Reading a nanobody interface on a DUF2203 protein

The target is a DUF2203 domain-containing protein from Actinomycetota, possibly just one domain of it. Its site is mostly helical and mixes charged side chains with exposed hydrophobic ones.

Target sequence: MGRIFTVEEARALMPALLERADEFVSLRGDLAELVRDLREHGVSESGGLPEAKAFEARLDEILGWFEAHGIEIKGVAPLLVDFPSVLDGVSVRLCWLEGDRDLAWYHREDLGFAGRRPLRRA

Starting nanobody (VHH): QVQLVESGGGLVQAGGSLRLSCAASGSIRIANIMGWYRQAPGKQRELVAAIFIGDEIIYADSVKGRFTLSRDNAKNTVYLQMNSLKPEDTAVYYCNVLSRGDYWGQGTQVTVSS

The two are predicted to dock like this:
Amino acid sequence: MGRIFTVEEARALMPALLERADEFVSLRGDLAELVRDLREHGVSESGGLPEAKAFEARLDEILGWFEAHGIEIKGVAPLLVDFPSVLDGVSVRLCWLEGDRDLAWYHREDLGFAGRRPLRRA
Amino acid sequence: QVQLVESGGGLVQAGGSLRLSCAASGSIRIANIMGWYRQAPGKQRELVAAIFIGDEIIYADSVKGRFTLSRDNAKNTVYLQMNSLKPEDTAVYYCNVLSRGDYWGQGTQVTVSS
Repeated sequence: MGRIFTVEEARALMPALLERADEFVSLRGDLAELVRDLREHGVSESGGLPEAKAFEARLDEILGWFEAHGIEIKGVAPLLVDFPSVLDGVSVRLCWLEGDRDLAWYHREDLGFAGRRPLRRA
Repeated sequence: QVQLVESGGGLVQAGGSLRLSCAASGSIRIANIMGWYRQAPGKQRELVAAIFIGDEIIYADSVKGRFTLSRDNAKNTVYLQMNSLKPEDTAVYYCNVLSRGDYWGQGTQVTVSS
């Protein structure tokens, strides 16, 4: 059984989440460019296969931060994460999608992104 | 902890084909990096093909155009279709998955006779 967040607890993690997400997105872009260059040209200014594996290891560590805090990873391109929560007795997910500036959305546990609804302001 | 089940290796004549399969189970993230490496006797383990975050695939130059990597995300399985096999492809082939750690299969022998 994973951690259950209040909206307040989830919002308190947002500065740290945004910092990790920014790093993730930056490294994911760097890796995508490196891998494409290696595929098309056999070389890259950013290095070779060992560097690509190092980027992936760092991306995996960042994903580990989400999991260590009980945050569920739902996608990585784009980055989509959920905070398990309960609103009005209903099991929900407070959700954050890459590009969101804050935690402003939720959906029922039994629905996915298509069931997304705005959270009320605290 | 991740478990990897490799299959599809064997003995084949030069010019033939084999299809390797690696099914991953256990504590797997939905965004896994999966691929195949090989090691011939007396040589270092080398990349054969790998799929990265963002679905880009890298192939070793020695196998480009002959080998095709594909993935079935619903089954957490990668496949390596190996066509136009050469004696130089003889090696133990290892599945590799990076998900909450770096995991390796036990290896499957591929032997290509001339």

All structures and outcomes here come from computation, and none from measurement. Numbering is sequential along each chain, without an antibody scheme. Each trial edits the reference, meaning the best binder so far.

Trial 1 is Ile53→Trp in CDR2, where the isoleucine rests against target Arg28, Leu59 and Val76. Predicted affinity decreases. The variant cannot be placed reliably on the target, so we can only suspect that the indole is too bulky.

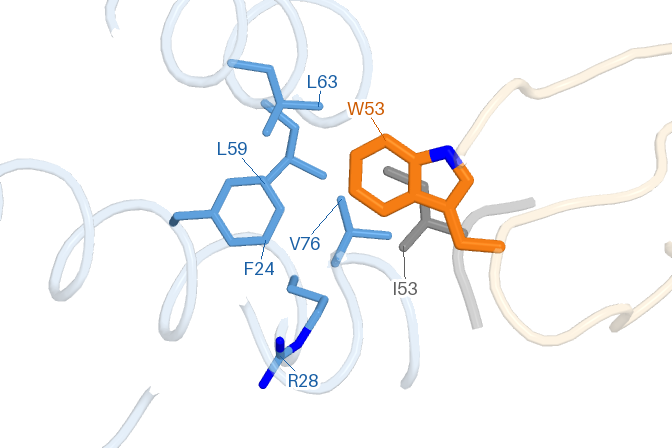
Ile53→Trp near target Arg28, Leu59 and Val76, with the old side chain gray, the new one orange and target residues blue. The close-ups each come from a single predicted structure, whose polar contacts are dashed; the discussion ignores those that don't recur across predictions.

Trial 2 makes Leu98→Val in CDR3, shortening a side chain that lies against target Glu56. Predicted affinity is about the same, and the reference stays. The valine meets target Asp60 instead, and binder Gly101 gains a backbone hydrogen bond to that residue, perhaps offsetting the lost contact.

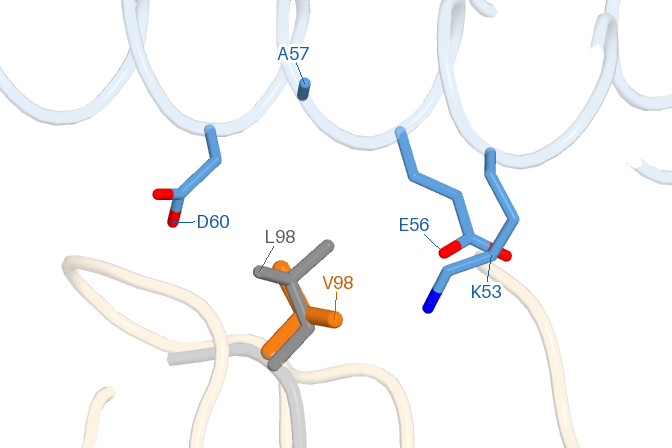
Leu98→Val beside target Glu56, Ala57 and Asp60.

Trial 3 is Ile33→Phe in CDR1, at another residue touching target Glu56. The edit is predicted to boost binding greatly, and this design becomes the reference. The ring reaches both Lys53 and Glu56 of the target, while binder Glu56 and Ile58 gain contact with target Arg39. A broad, flat ring probably covers the carbon portions of the lysine and glutamate better than isoleucine can.

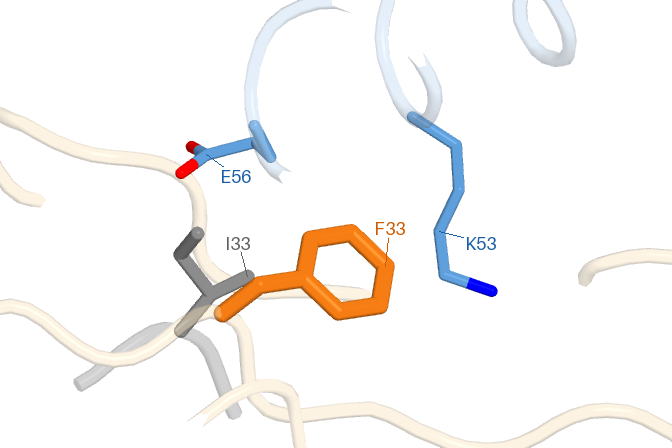
Ile33→Phe with target Lys53 and Glu56.

Trial 4 makes Ile57→Phe in CDR2, where the isoleucine only grazes target Arg39. Predicted affinity increases, and the edit is carried forward. Phe57 lies against that arginine and forms a backbone hydrogen bond to it, while binder Phe33 gains a backbone hydrogen bond to target Glu56. Aromatic rings pair well with arginine, which may outweigh losses such as the salt bridge from binder Asp102 to target Lys53.

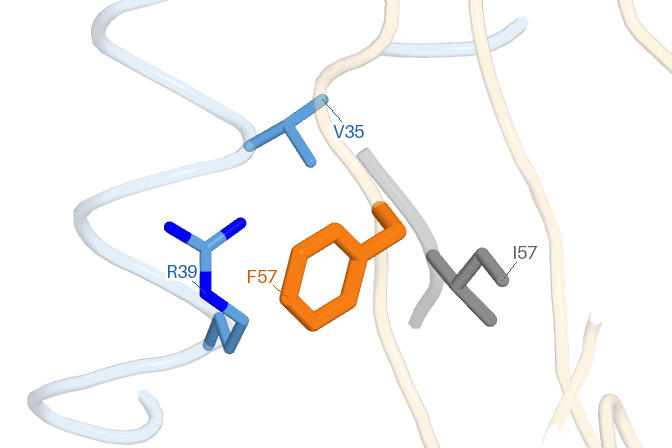
Ile57→Phe with target Val35 and Arg39.

Trial 5 is Ile53→Arg. The isoleucine now contacts target Arg28, Glu56, Leu59 and Val76, with a backbone hydrogen bond to the glutamate. Predicted affinity is lower. The arginine keeps that bond but shifts its packing to target Leu31 and Ala32. Leaving the hydrophobic patch is a likely cost, and a positive charge near target Arg28 may be another.

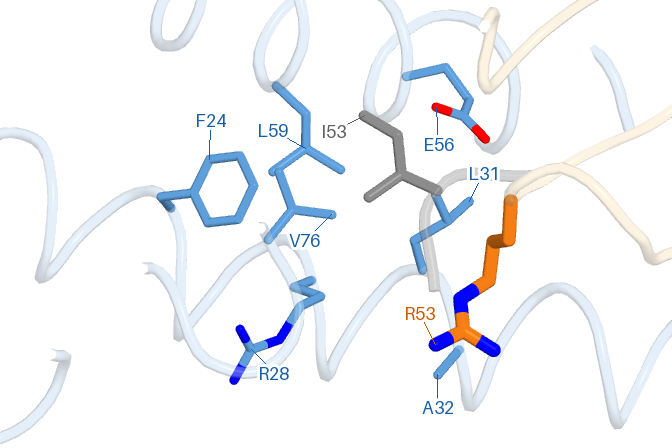
Ile53→Arg among target Arg28, Leu31, Ala32, Leu59 and Val76.

Trial 6 edits the binder's own Glu56, in CDR2, as Glu56→Leu. This glutamate touches target Ala32, Val35 and Arg36 and forms salt bridges with Arg36 and Arg39. The edit is predicted to diminish binding. Leucine keeps the alanine and valine contacts but cannot pair with the arginines, and binder Phe57 stops packing against target Arg39. The negative charge appears to matter here.

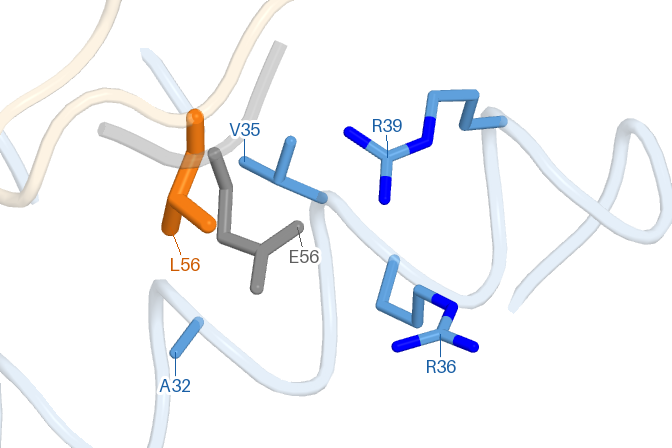
Binder Glu56→Leu facing target Ala32, Val35, Arg36 and Arg39.

Trial 7 is Gly54→Glu in CDR2, where the glycine scarcely reaches target Ala77. Predicted affinity decreases. The glutamate does settle against that alanine, but hydrogen bonds from binder Phe33 to target Glu56 and from binder Tyr37 to target Lys53 disappear. Making room for a side chain may shift how the binder sits.

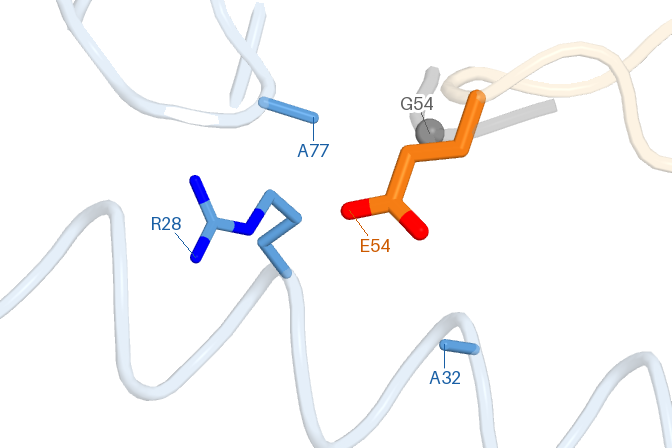
Gly54→Glu near target Arg28, Ala32 and Ala77.

Trial 8 makes Phe52→Leu in CDR2, replacing a ring that touches target Leu31, Val35, Ala52 and Glu56. Predicted affinity is essentially unchanged, and the reference keeps phenylalanine. Leucine retains target Leu31 and Glu56, while binder Leu98 and Asp102 pick up contacts with target Lys53. These may compensate for the smaller side chain.

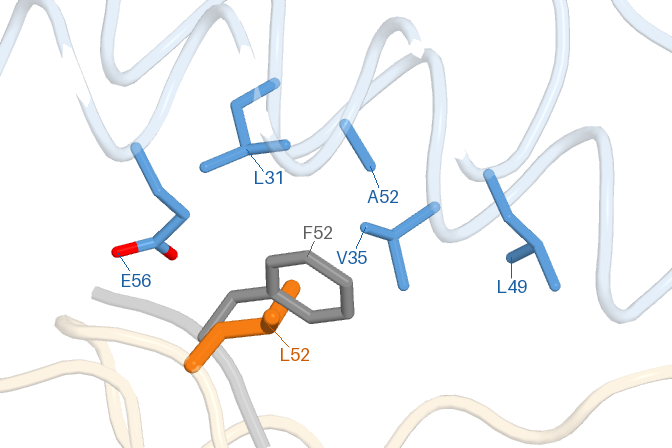
Phe52→Leu among target Leu31, Val35, Ala52 and Glu56.

Trial 9 is Ile53→Phe, at the isoleucine lying against target Arg28, Glu56, Leu59 and Val76. Predicted affinity is lower. The ring keeps target Arg28 and Val76 and reaches Ala77, but loses Leu59. With tryptophan, arginine and phenylalanine all falling short, this spot seems to suit a compact aliphatic side chain.

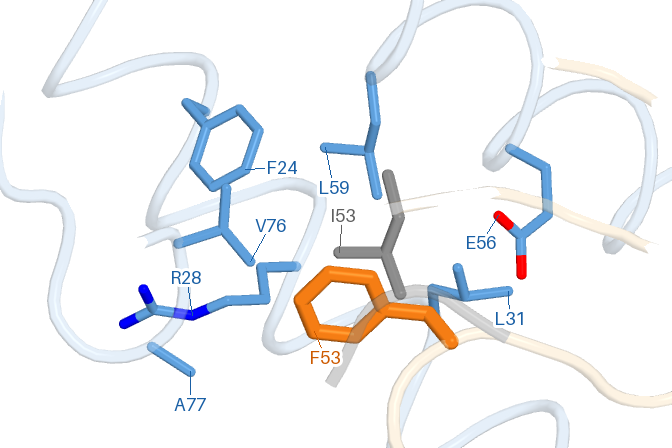
Ile53→Phe near target Arg28, Leu59, Val76 and Ala77.

Trial 10 makes Leu98→Phe, where the leucine now rests on target Ala57 and Asp60. Predicted affinity holds roughly steady, so leucine stays. The ring keeps both partners and adds target Glu56, to no evident benefit. Taken with valine, this suggests a position tolerant of hydrophobic side chains of different sizes.

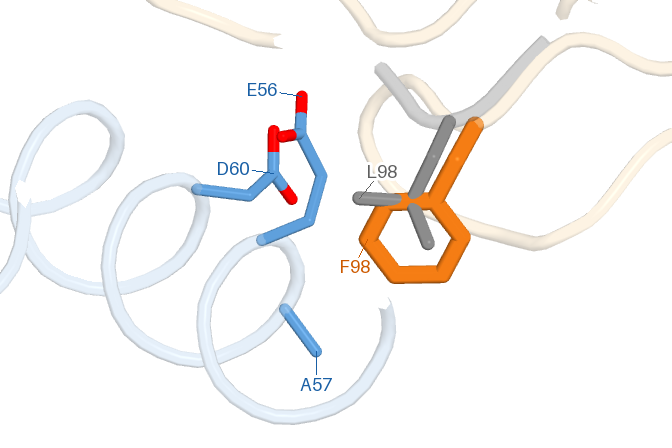
Leu98→Phe beside target Glu56, Ala57 and Asp60.

Trial 11 combines Arg29→His + Ala31→Gly + Asn32→Ser in CDR1. The arginine forms salt bridges with target Asp60 and Glu67 and leans on Leu63 and Glu67. The alanine just brushes target Val76, and the asparagine target Glu56 and Asp60. Predicted affinity is higher, and all three edits enter the reference. His29 keeps the packing and replaces the salt bridges with hydrogen bonds, Gly31 has no lasting contact, and Ser32 only grazes target Glu56. The contacts do not explain the gain. The loop may sit more comfortably, but no single edit can be credited.

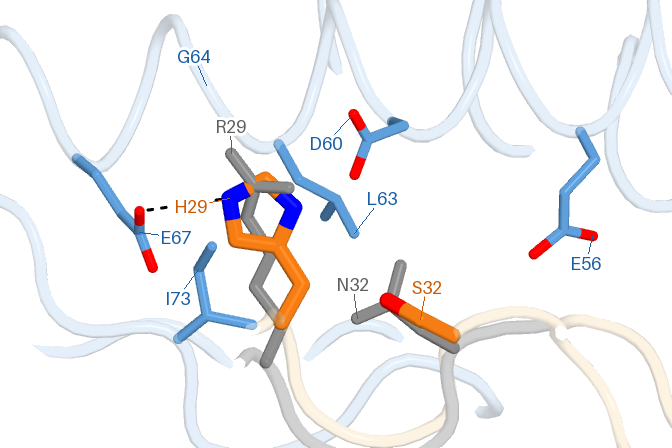
Arg29→His + Asn32→Ser near target Glu56, Asp60, Leu63 and Glu67.

Trial 12 combines Phe52→Ile + Asn96→Arg + Arg100→Ile. The phenylalanine touches target Leu31, Val35, Ala52 and Glu56. In CDR3, the asparagine hydrogen bonds to target Lys53, and the arginine has a salt bridge with target Glu67 and a backbone hydrogen bond to Asp60. Predicted affinity decreases sharply. No dependable bound structure emerges. A positive charge beside target Lys53 and the loss of a salt bridge are plausible causes, though the edits cannot be separated.

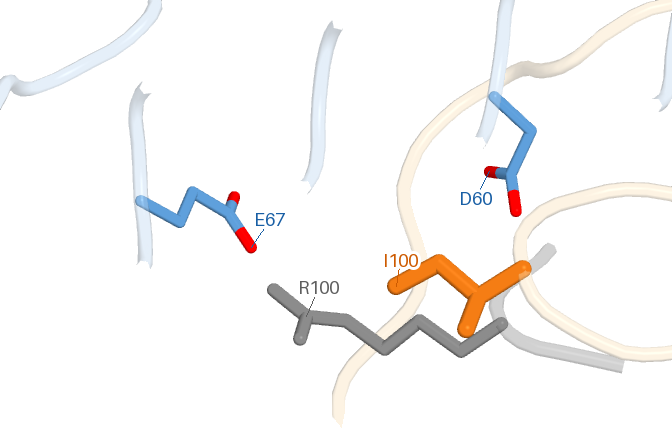
Arg100→Ile with target Asp60 and Glu67, the variant overlaid on the reference's pose.

Trial 13 is Gly54→Leu, at the glycine that lightly brushes target Ala77. It is predicted to diminish binding greatly. Leucine hardly touches the alanine either, while binder His29 loses its hydrogen bond to target Glu67 and binder Phe33 its backbone bond to target Glu56. The disturbance seems to spread well beyond the edited loop.

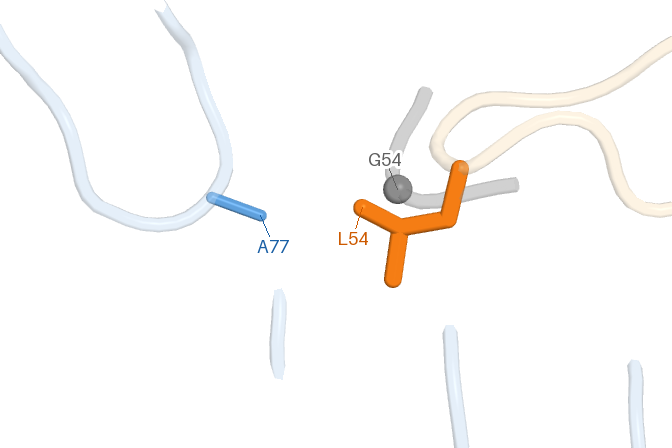
Gly54→Leu beside target Ala77.

Trial 14 makes Gly54→Ile, starting from the same faint contact with target Ala77. Predicted affinity is lower. Isoleucine packs against target Arg28, Leu31, Ala32 and Val35, yet binder Glu56 loses packing with target Ala32 and Arg36, and binder Phe33 again loses its backbone bond. Every replacement fares worse whether or not it gains contacts, so the loop may need glycine's small size or backbone freedom.

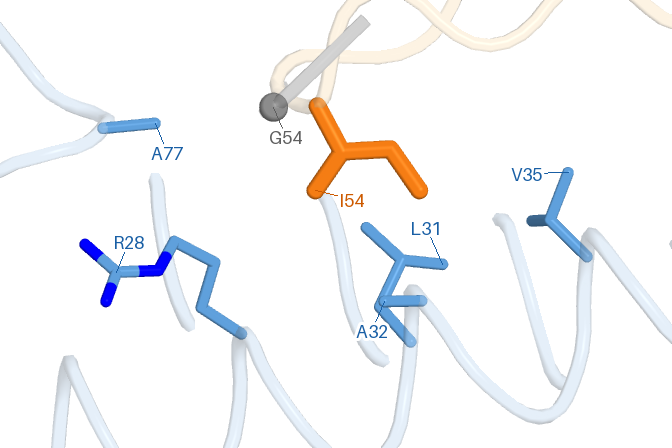
Gly54→Ile among target Arg28, Leu31, Ala32, Val35 and Ala77.

Trial 15 combines Phe33→Asp + Phe52→Ile + Asn96→Arg. Binder Phe33 covers target Lys53 and Glu56, Phe52 touches target Leu31, Val35, Ala52 and Glu56, and the asparagine hydrogen bonds to target Lys53. Predicted affinity is far lower. The binder's placement is too uncertain to read contacts. Swapping a ring for a negative charge near target Glu56 may hurt, but the other two edits also appear in trial 12 and could be responsible.

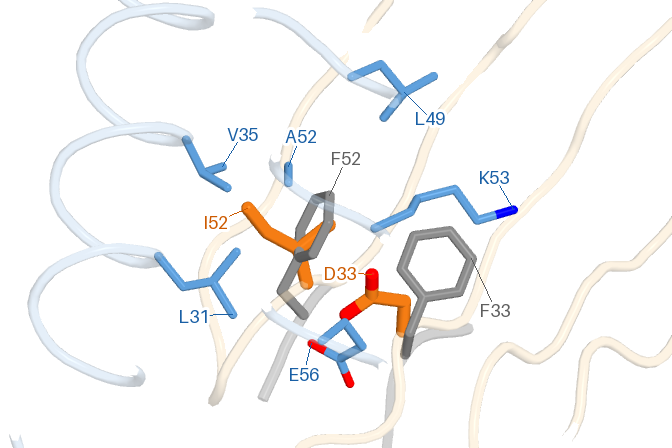
Phe33→Asp + Phe52→Ile near target Val35, Ala52, Lys53 and Glu56, the variant overlaid on the reference's pose.

Trial 16 combines Phe57→Leu + Ile58→Val + Arg100→Lys. The phenylalanine engages target Arg39, the isoleucine target Leu38, and the arginine target Asp60 and Glu67. Predicted affinity is about the same, and the reference stands. Lysine preserves the backbone bond and salt bridge, while binder Leu57 and Val58 only skim the target. Positive charge may suffice at position 100, but the contacts do not explain why the lost packing is tolerated.

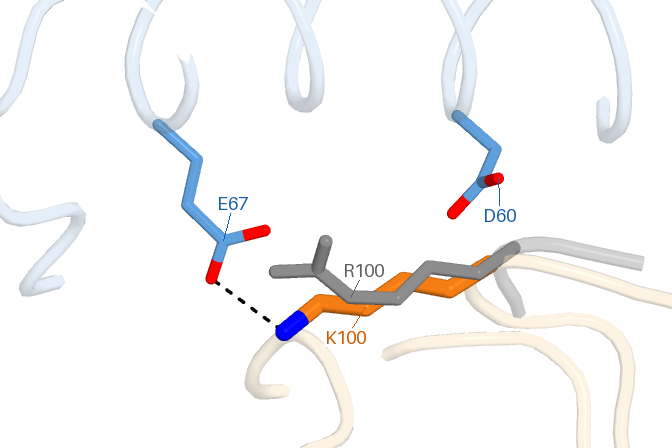
Arg100→Lys with target Asp60 and Glu67.

The best design overall comes from trial 11 and carries Arg29→His + Ala31→Gly + Asn32→Ser + Ile33→Phe + Ile57→Phe. Its predicted affinity is far higher than that of the starting nanobody, and its interface is modelled with confidence.

Final sequence: QVQLVESGGGLVQAGGSLRLSCAASGSIHIGSFMGWYRQAPGKQRELVAAIFIGDEFIYADSVKGRFTLSRDNAKNTVYLQMNSLKPEDTAVYYCNVLSRGDYWGQGTQVTVSS

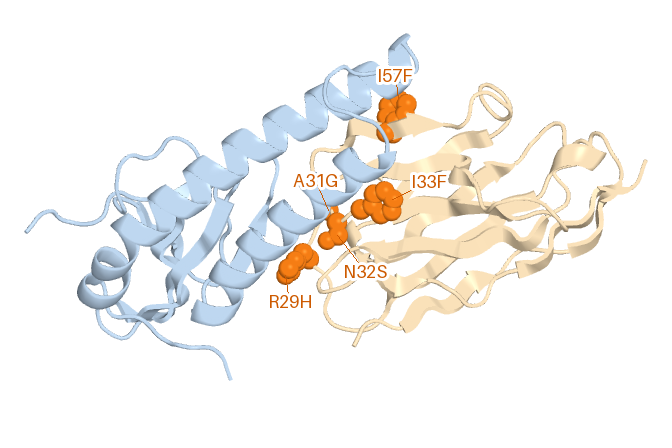
The whole final complex, with the target pale blue, the binder pale orange and side chains that differ from the start as orange spheres.

The predictions favor a binder with an aromatic ring at position 33, over target Lys53 and Glu56, and a compact isoleucine at 53, against target Leu59 and Val76. They favor glutamate at binder position 56 to meet target Arg36 and Arg39, with phenylalanine preferred to isoleucine at 57. Target Asp60 and Glu67 are well served by binder His29, accompanied by Gly31 and Ser32, and by a positive side chain at 100. Binder Tyr37 and Asn96 offer hydrogen bonds to target Lys53, though neither is tested alone, and binder positions 52 and 98 accept some variation in hydrophobic size. The changes to avoid in the binder are larger residues at 53, replacing Gly54, removing the charge at 56, and combinations containing Phe52→Ile + Asn96→Arg.